# Side-chain replacements in a minibinder against a Leptolyngbya response regulator

The target was a two-component response regulator from Leptolyngbya sp. NIES-2104, possibly just one domain of it.

Target sequence: MQKHEGQIWVESCLGEGSTFYVTDRAEGDSMTQSKRILIIDDEDDIRAVVQVSLEEFGGWQTIPAASGIEGLAIARSEVPDAILLDVSMPDFDGYQVFEALQQNARTQAIPVIFLTAKVLPSDRQQFASLQIAGVITKPFDPTLIWQEVGLILGWTT

Starting binder sequence: QRNREARKALKRFLKVLQKIWRNYLRRKEEAGDDDEDEEEAWNEFRKAFREAIKEFRREKKLLQ

In silico complex, binder last:
């Protein structure tokens, strides 16, 4: 039987967000301007883990949000290059946040990665019907999550 | 000089994170199906990681 849950399928967003990522370091690498990632997760410690890992190992910038409402406001004003979204927040279902992102012209093209503890069969079926870039399960290895994000988004080689 | 020291600080941070992660995995395995032990392992992981980030940020600030 084919193993389904280890598959970070790149097929959903691979060709979309990578053209300006790593091409040249001319003039102090300003042409490779760091990507900005919005992280929407209500757990302060987990949000900090992701931020530091993506910034220090991935070389990206991060923008934190502690709630879905805050995350949506930031997504609209900052238009980040990607969003990591916790789909298990108790007060605001991450699926509702994703739906709101898709309904707004400013944010509908932003690739979204779900960060979640829930990978039940029903979650997988729901994920398959959504146009998300990928899924990362909690807990994750803090030294490797930047590589997983880069692979999902096509940002690193 | 500063770039070299920053890389050393990052390498130390990486090693600390690897140790924290491996310790969490060990404690989670030792907990088995015991919810209280598993929750304790998770809480200690988060606490250890918070302290490691705090120390790393302190080291980076001193290099400015």
């Amino acid at each position: 039987m084919q193993k389904h849950e280890g598959q970070i399928w790149v097929e959903s967003c691979l060709g979309e967000g990578s053209t300006f990522y790593v091409t040249d370091r001319a003039e102090g690498d300003s042409m490779t301007q760091s990507k900005r990632i919005l992280i929407i997760d209500d757990e302060d410690d987990i949000r900090a883990v992701v931020q530091v890992s993506l910034e220090e190992f991935g070389g990206w910038q991060t923008i934190p949000a502690a709630s879905g409402i805050e995350g949506l406001a930031i997504a609209r004003s900052e238009v980040p290059d990607a969003i990591l979204l916790d789909v298990s927040m108790p007060d605001f279902d991450g699926y509702q946040v994703f739906e709101a992102l898709q309904q707004n012209a400013r944010t509908q093209a932003i690739p979204v990665i779900f960060l979640t503890a829930k990978v039940l069969p029903s979650d997988r079926q729901q994920f398959a019907s959504l146009q998300i870039a990928g899924v990362i399960t909690k807990p994750f290895d803090p030294t490797l999550i930047w590589q997983e994000v880069g692979l999902i988004l096509g940002w690193t080689t | 000089q500063r770039n070299r020291e920053a890389r050393k600080a990052l390498k130390r941070f990486l090693k600390v994170l690897q140790k924290i992660w491996r310790n969490y995995l060990r404690r989670k395995e030792e907990a088995g199906d015991d919810d209280e032990d598993e929750e304790e392992a998770w809480n200690e992981f988060r606490k250890a990681f918070r302290e490691a980030i705090k120390e790393f940020r302190r080291e980076k600030k001193l290099l400015q």

Every statement about binding here was inferred from predicted structures, and nothing was measured.

## 1. N3M

Asn3, in the binder's first helix, made no steady contact with the target. With N3M in place, predicted binding was about the same as for the starting design, which remained the current lead. Methionine did not engage the target either, so its greasier side chain probably had nothing to bury against.

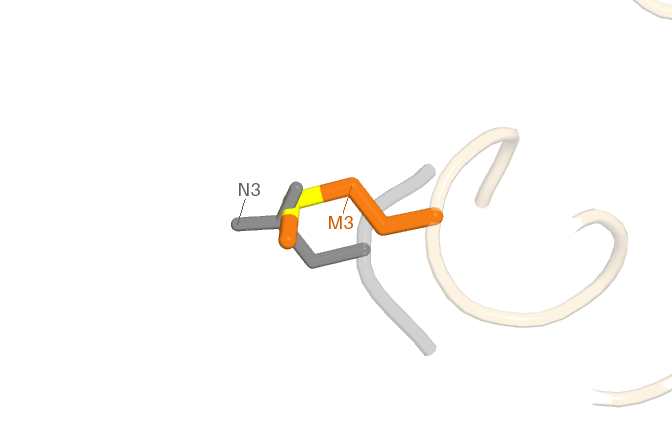
N3M, with the old side chain gray and the new one orange; target residues, blue in the close-ups, are too distant to appear here. Dashes in these pictures mark polar contacts in a single prediction; some don't hold up in repeat predictions, and the text doesn't count them.

## 2. W21T

The binder's Trp21, in the first helix, lay against the target loop of Pro139, Phe140, Asp141 and Pro142 and hydrogen-bonded to Asp141. Following W21T, predicted affinity decreased sharply, and the replacement was dropped. The variant could not be placed reliably on the target, leaving its contacts unknown. Threonine is probably far too small to cover the loop as the indole ring did.

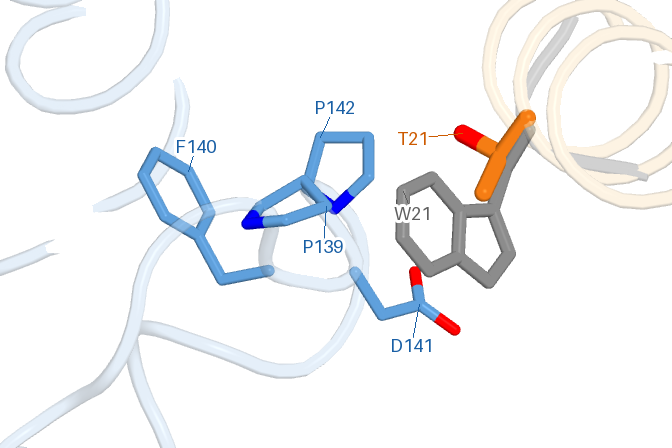
W21T overlaid on the earlier design's pose, with target Pro139, Phe140, Asp141 and Pro142.

## 3. L14K

Leu14, in the binder's first helix, touched the target's Phe57 and Thr143. The L14K variant was predicted to be beneficial and became the current lead. Lysine kept both contacts. Its hydrocarbon stem may stand in for leucine while its charged tip reaches water, though the contacts alone did not explain the gain.

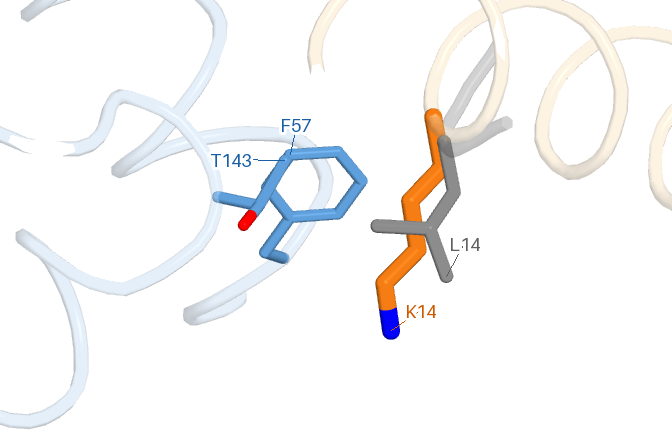
L14K beside target Phe57 and Thr143.

## 4. W21L

W21L put leucine in place of the binder tryptophan that spanned the target's Pro139 to Pro142. This binder was predicted to bind far more weakly than the current lead and was set aside. Leu21 reached only Asp141, without the hydrogen bond. Together with the threonine result, this suggested that the loop needs a broad ring, its hydrogen-bond donor, or both. Hydrophobicity alone did not appear to suffice.

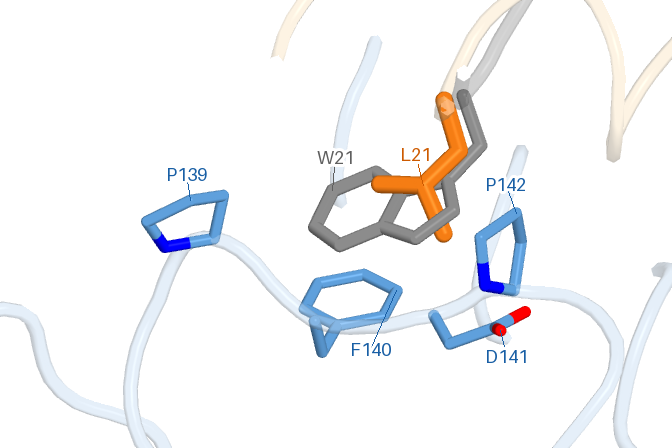
W21L at the target loop of Pro139, Phe140, Asp141 and Pro142.

## 5. W42M

Trp42, in the binder's second helix, rested against the target's Ile46 and Pro139. For W42M, predicted binding was on par with that of the current lead, which was retained. Methionine kept Pro139 but lost Ile46, and the binder's Arg46 lost its salt bridge to target Asp45. This tryptophan seemed much less important than Trp21.

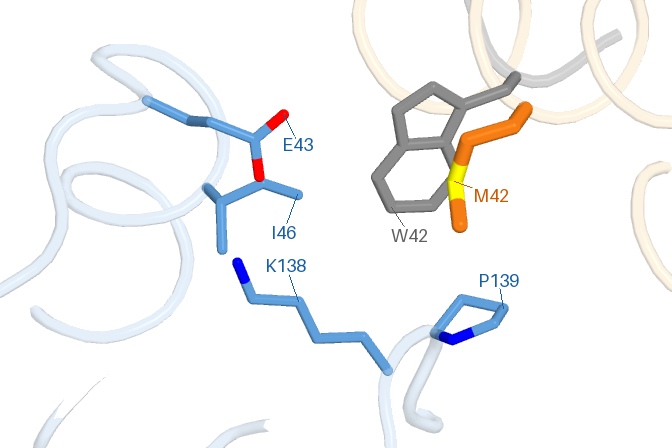
W42M with target Glu43, Ile46, Lys138 and Pro139.

## 6. F49L

The binder's Phe49, in the second helix, met the target's Val49 and Pro142. With F49L in place, predicted binding was far stronger than for the current lead, and the replacement was carried forward alongside L14K. Leucine touched the same residues, so no new partner at this position accounted for the gain. A smaller nonpolar side chain may have fitted this spot better, letting the helix settle against the target.

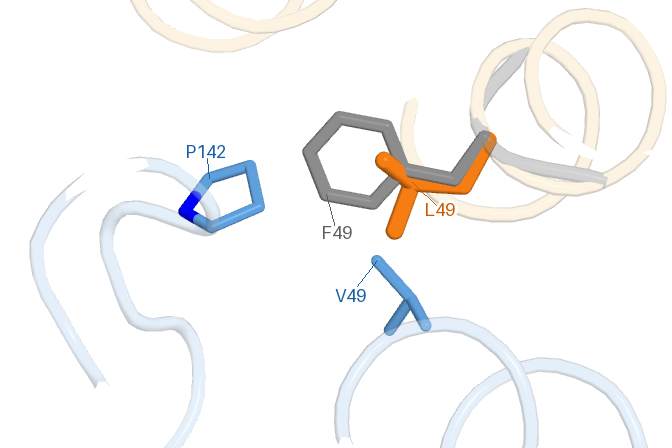
F49L with target Val49 and Pro142, the old binder overlaid on the new pose.

## 7. N3M

N3M was tried on the L14K/F49L binder, where Asn3 still lacked a stable target partner. Predicted affinity was maintained, and the lead stayed as it was. Met3 again remained out of contact, which probably explained the indifference.

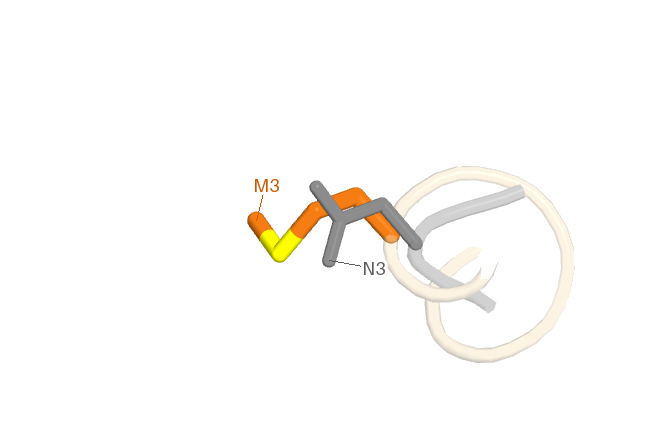
N3M, with no target residue near enough to show.

## 8. L25I

Leu25, in the binder's first helix, had no lasting contact with the target. The L25I variant was predicted to be inconsequential and was not kept. Isoleucine found no partner either. The binder's Arg46 lost touch with target Ile46, apparently at little cost.

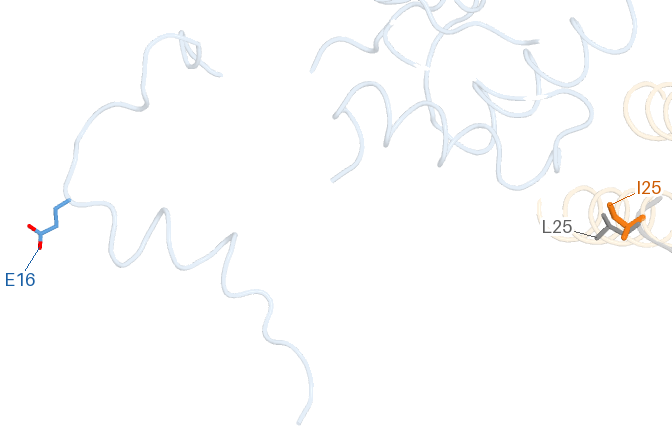
L25I with target Glu16.

## 9. R46M

The binder's Arg46, in the second helix, touched the target's Glu43, Asp45 and Ile46 and formed salt bridges with both acids. The R46M binder was predicted to bind about as strongly as the current lead, so arginine stayed. Methionine lay against Asp45 and Ile46 with no salt bridges. Charge pairs near water often give little net benefit, because both partners must shed solvent to form them, and that may have applied here.

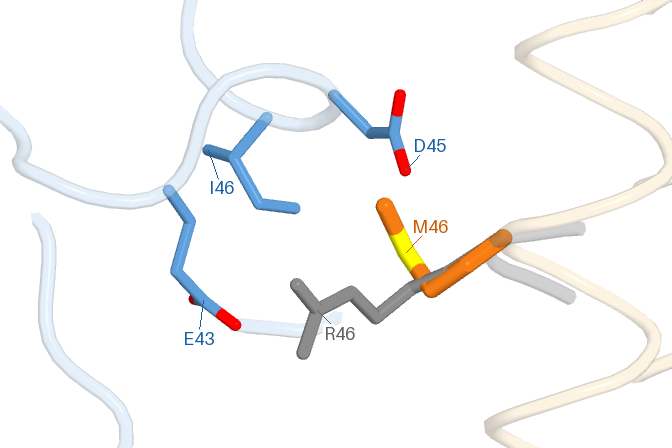
R46M facing target Glu43, Asp45 and Ile46.

## 10. Y24W

Tyr24, in the binder's first helix, leaned on the target's Pro139. Predicted binding of Y24W was on par with that of the current lead, and it was not adopted. Tryptophan kept the proline contact, while the binder's Arg46 slipped off target Ile46. Aromatic faces pair well with proline, and either ring seemed adequate.

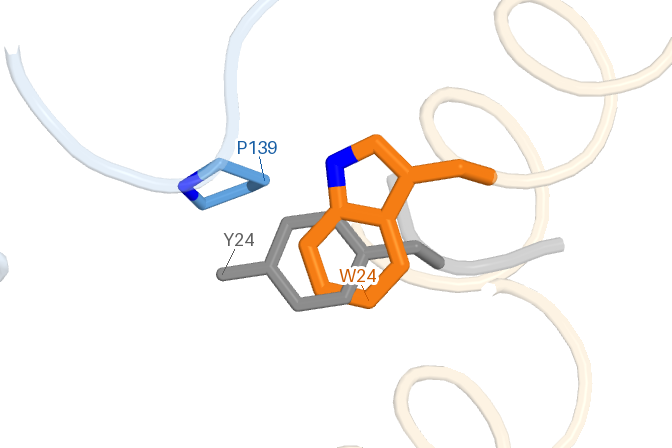
Y24W next to target Pro139.

## 11. F45Y

Phe45, in the binder's second helix, also contacted the target's Pro139. With F45Y in place, predicted binding was stronger, making L14K/F45Y/F49L the current lead. Tyrosine preserved the proline contact and added a hydrogen bond to the backbone of target Phe140, although the binder's Arg46 lost target Ile46. The added hydroxyl was the likely source of the gain, supplying a polar partner to the loop without giving up the ring.

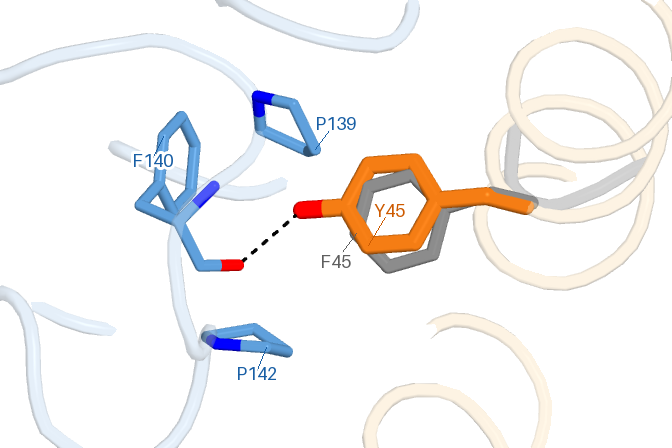
F45Y with target Pro139, Phe140 and Pro142.

## 12. N3M

In the L14K/F45Y/F49L binder, Asn3 still sat outside the interface. Following N3M, predicted affinity was again maintained, and asparagine was retained. Methionine made no steady contact on this background either.

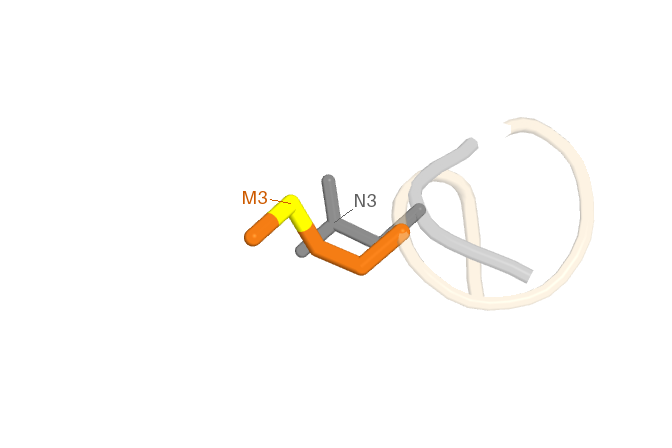
N3M, with no target residue in drawing range.

## 13. R7A

Arg7, early in the binder's first helix, had no consistent target contact. R7A was predicted to be inconsequential and was left out. Alanine was likewise unengaged, suggesting that neither the length nor the charge of arginine mattered much here.

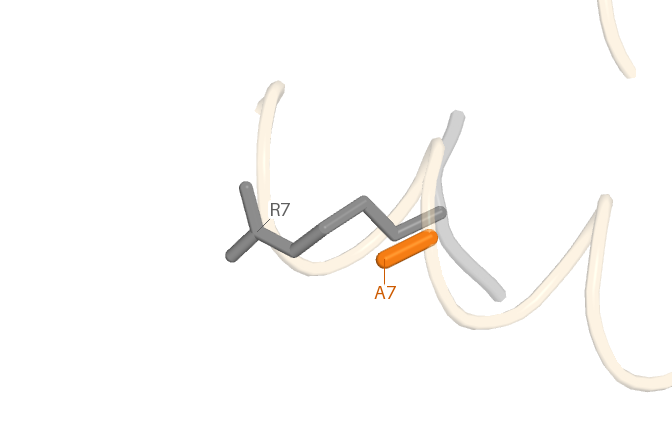
R7A, too far from the target for any of its residues to appear.

## 14. I20V

The binder's Ile20 neighboured Trp21 but did not itself hold any contact with the target. The I20V binder was predicted to bind about as strongly as the current lead, which stood. Valine also stayed clear, so the missing methyl group probably took nothing from the interface.

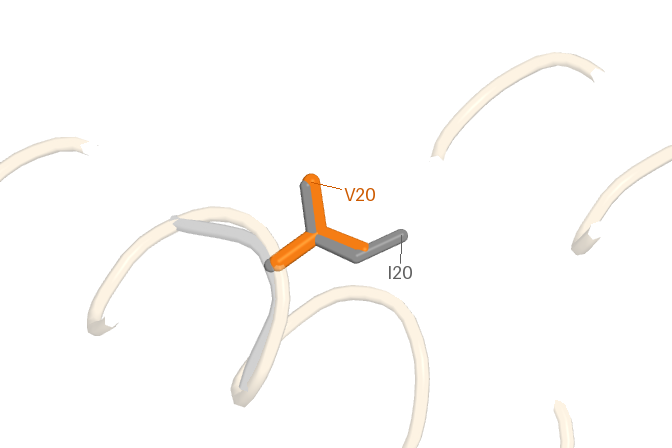
I20V, with the old binder overlaid on the new pose and no target residue close enough to draw.

## 15. R4M

Arg4, near the start of the binder's first helix, had no steady target partner. For R4M, predicted binding was on par with that of the current lead, and the replacement was not kept. Methionine found no partner either. Elsewhere, the binder's Ile53 picked up a contact with target Val52, without evident benefit.

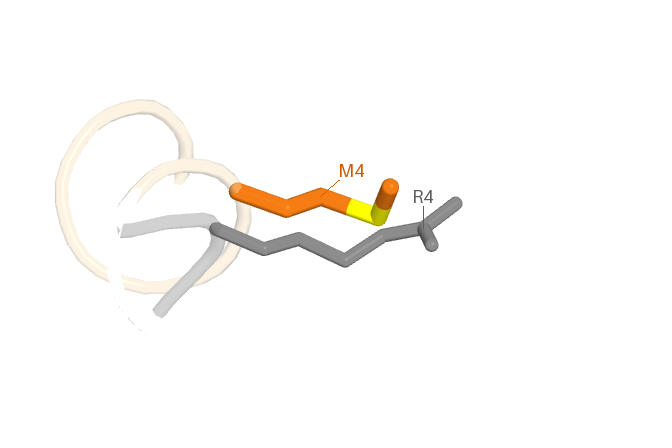
R4M, with no target residue nearby to show.

## 16. F56Y

Phe56, in the binder's second helix, lay against the target's Val52 and Glu56. With F56Y in place, predicted binding was about the same, so phenylalanine stayed. Tyrosine kept both contacts and hydrogen-bonded to Glu56. Unlike the backbone bond from binder Tyr45, this one brought no clear gain, perhaps because water satisfies a flexible glutamate just as well.

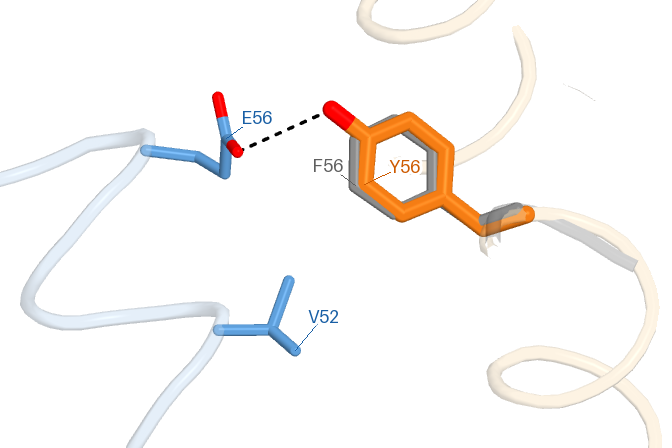
F56Y beside target Val52 and Glu56.

## 17. Q18E

Gln18, in the binder's first helix, touched the target's Thr143. Following Q18E, predicted affinity was maintained, and the lead was unchanged. Glutamate only grazed Thr143, which suggested that this contact contributed little.

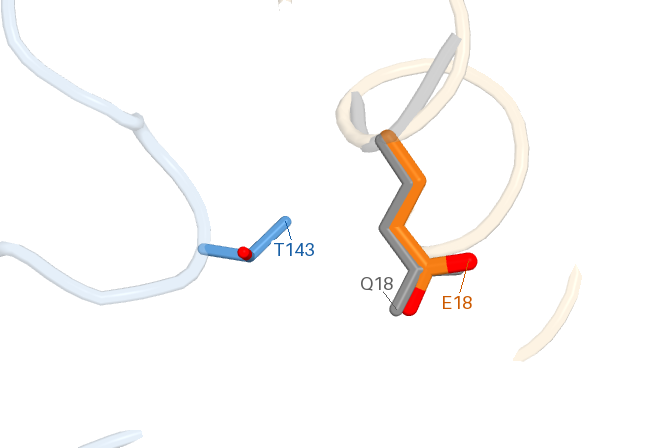
Q18E with target Thr143, the old binder overlaid on the new pose.

## 18. R46Y

In the current lead, the binder's Arg46 contacted and formed salt bridges with the target's Glu43 and Asp45. R46Y was predicted to be detrimental and was dropped. Tyrosine touched target Asp45 and Ile46 without salt bridges, and the binder's Trp42 lost target Ile46. Methionine at either binder position had already given up such interactions harmlessly, albeit on earlier leads. The likelier problem was therefore a bulky, rigid ring where flexible side chains had fitted.

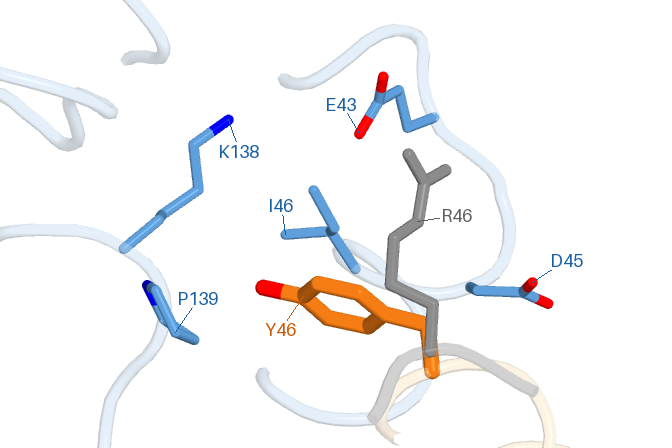
R46Y among target Glu43, Asp45, Ile46, Lys138 and Pro139.

## What the predictions favor

The best design overall was L14K/F45Y/F49L, predicted to bind far more strongly than the starting binder.

Final binder sequence: QRNREARKALKRFKKVLQKIWRNYLRRKEEAGDDDEDEEEAWNEYRKALREAIKEFRREKKLLQ

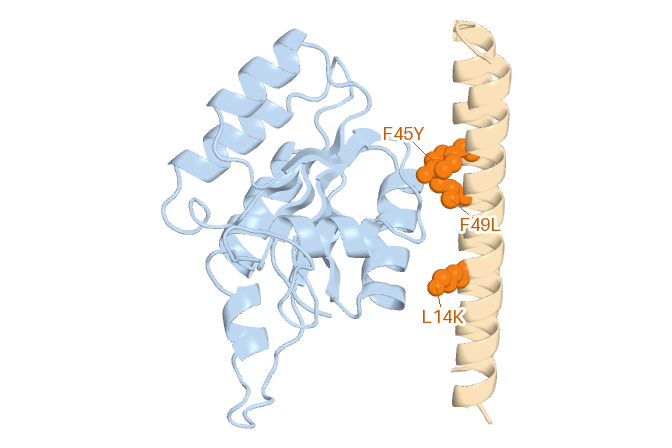
The final complex, with the target pale blue, the binder pale orange and the side chains that differ from the start as orange spheres.

At the target loop from Pro139 to Pro142, the predictions favored aromatic rings that also offer a hydrogen bond: binder Trp21 to Asp141, and binder Tyr45 to the Phe140 backbone. Nearby, binder position 24 accepted tyrosine or tryptophan, and position 42 tryptophan or methionine. Against target Val49 and Pro142, leucine was strongly favored over phenylalanine at binder position 49. Beside target Phe57 and Thr143, lysine was favored over leucine at position 14.

The binder's Leu10, Phe13, Leu17 and Ile53 supplied further nonpolar contact with the target's helical surface, while its Arg50 and Lys60 paired with target Asp45 and Glu56, respectively. None of these was varied, so their importance remained untested.

The predictions argued most strongly against shrinking binder Trp21, and also against tyrosine at position 46, where flexible arginine or methionine served. They offered little reward for replacements away from the interface, or for an extra hydrogen bond to target Glu56.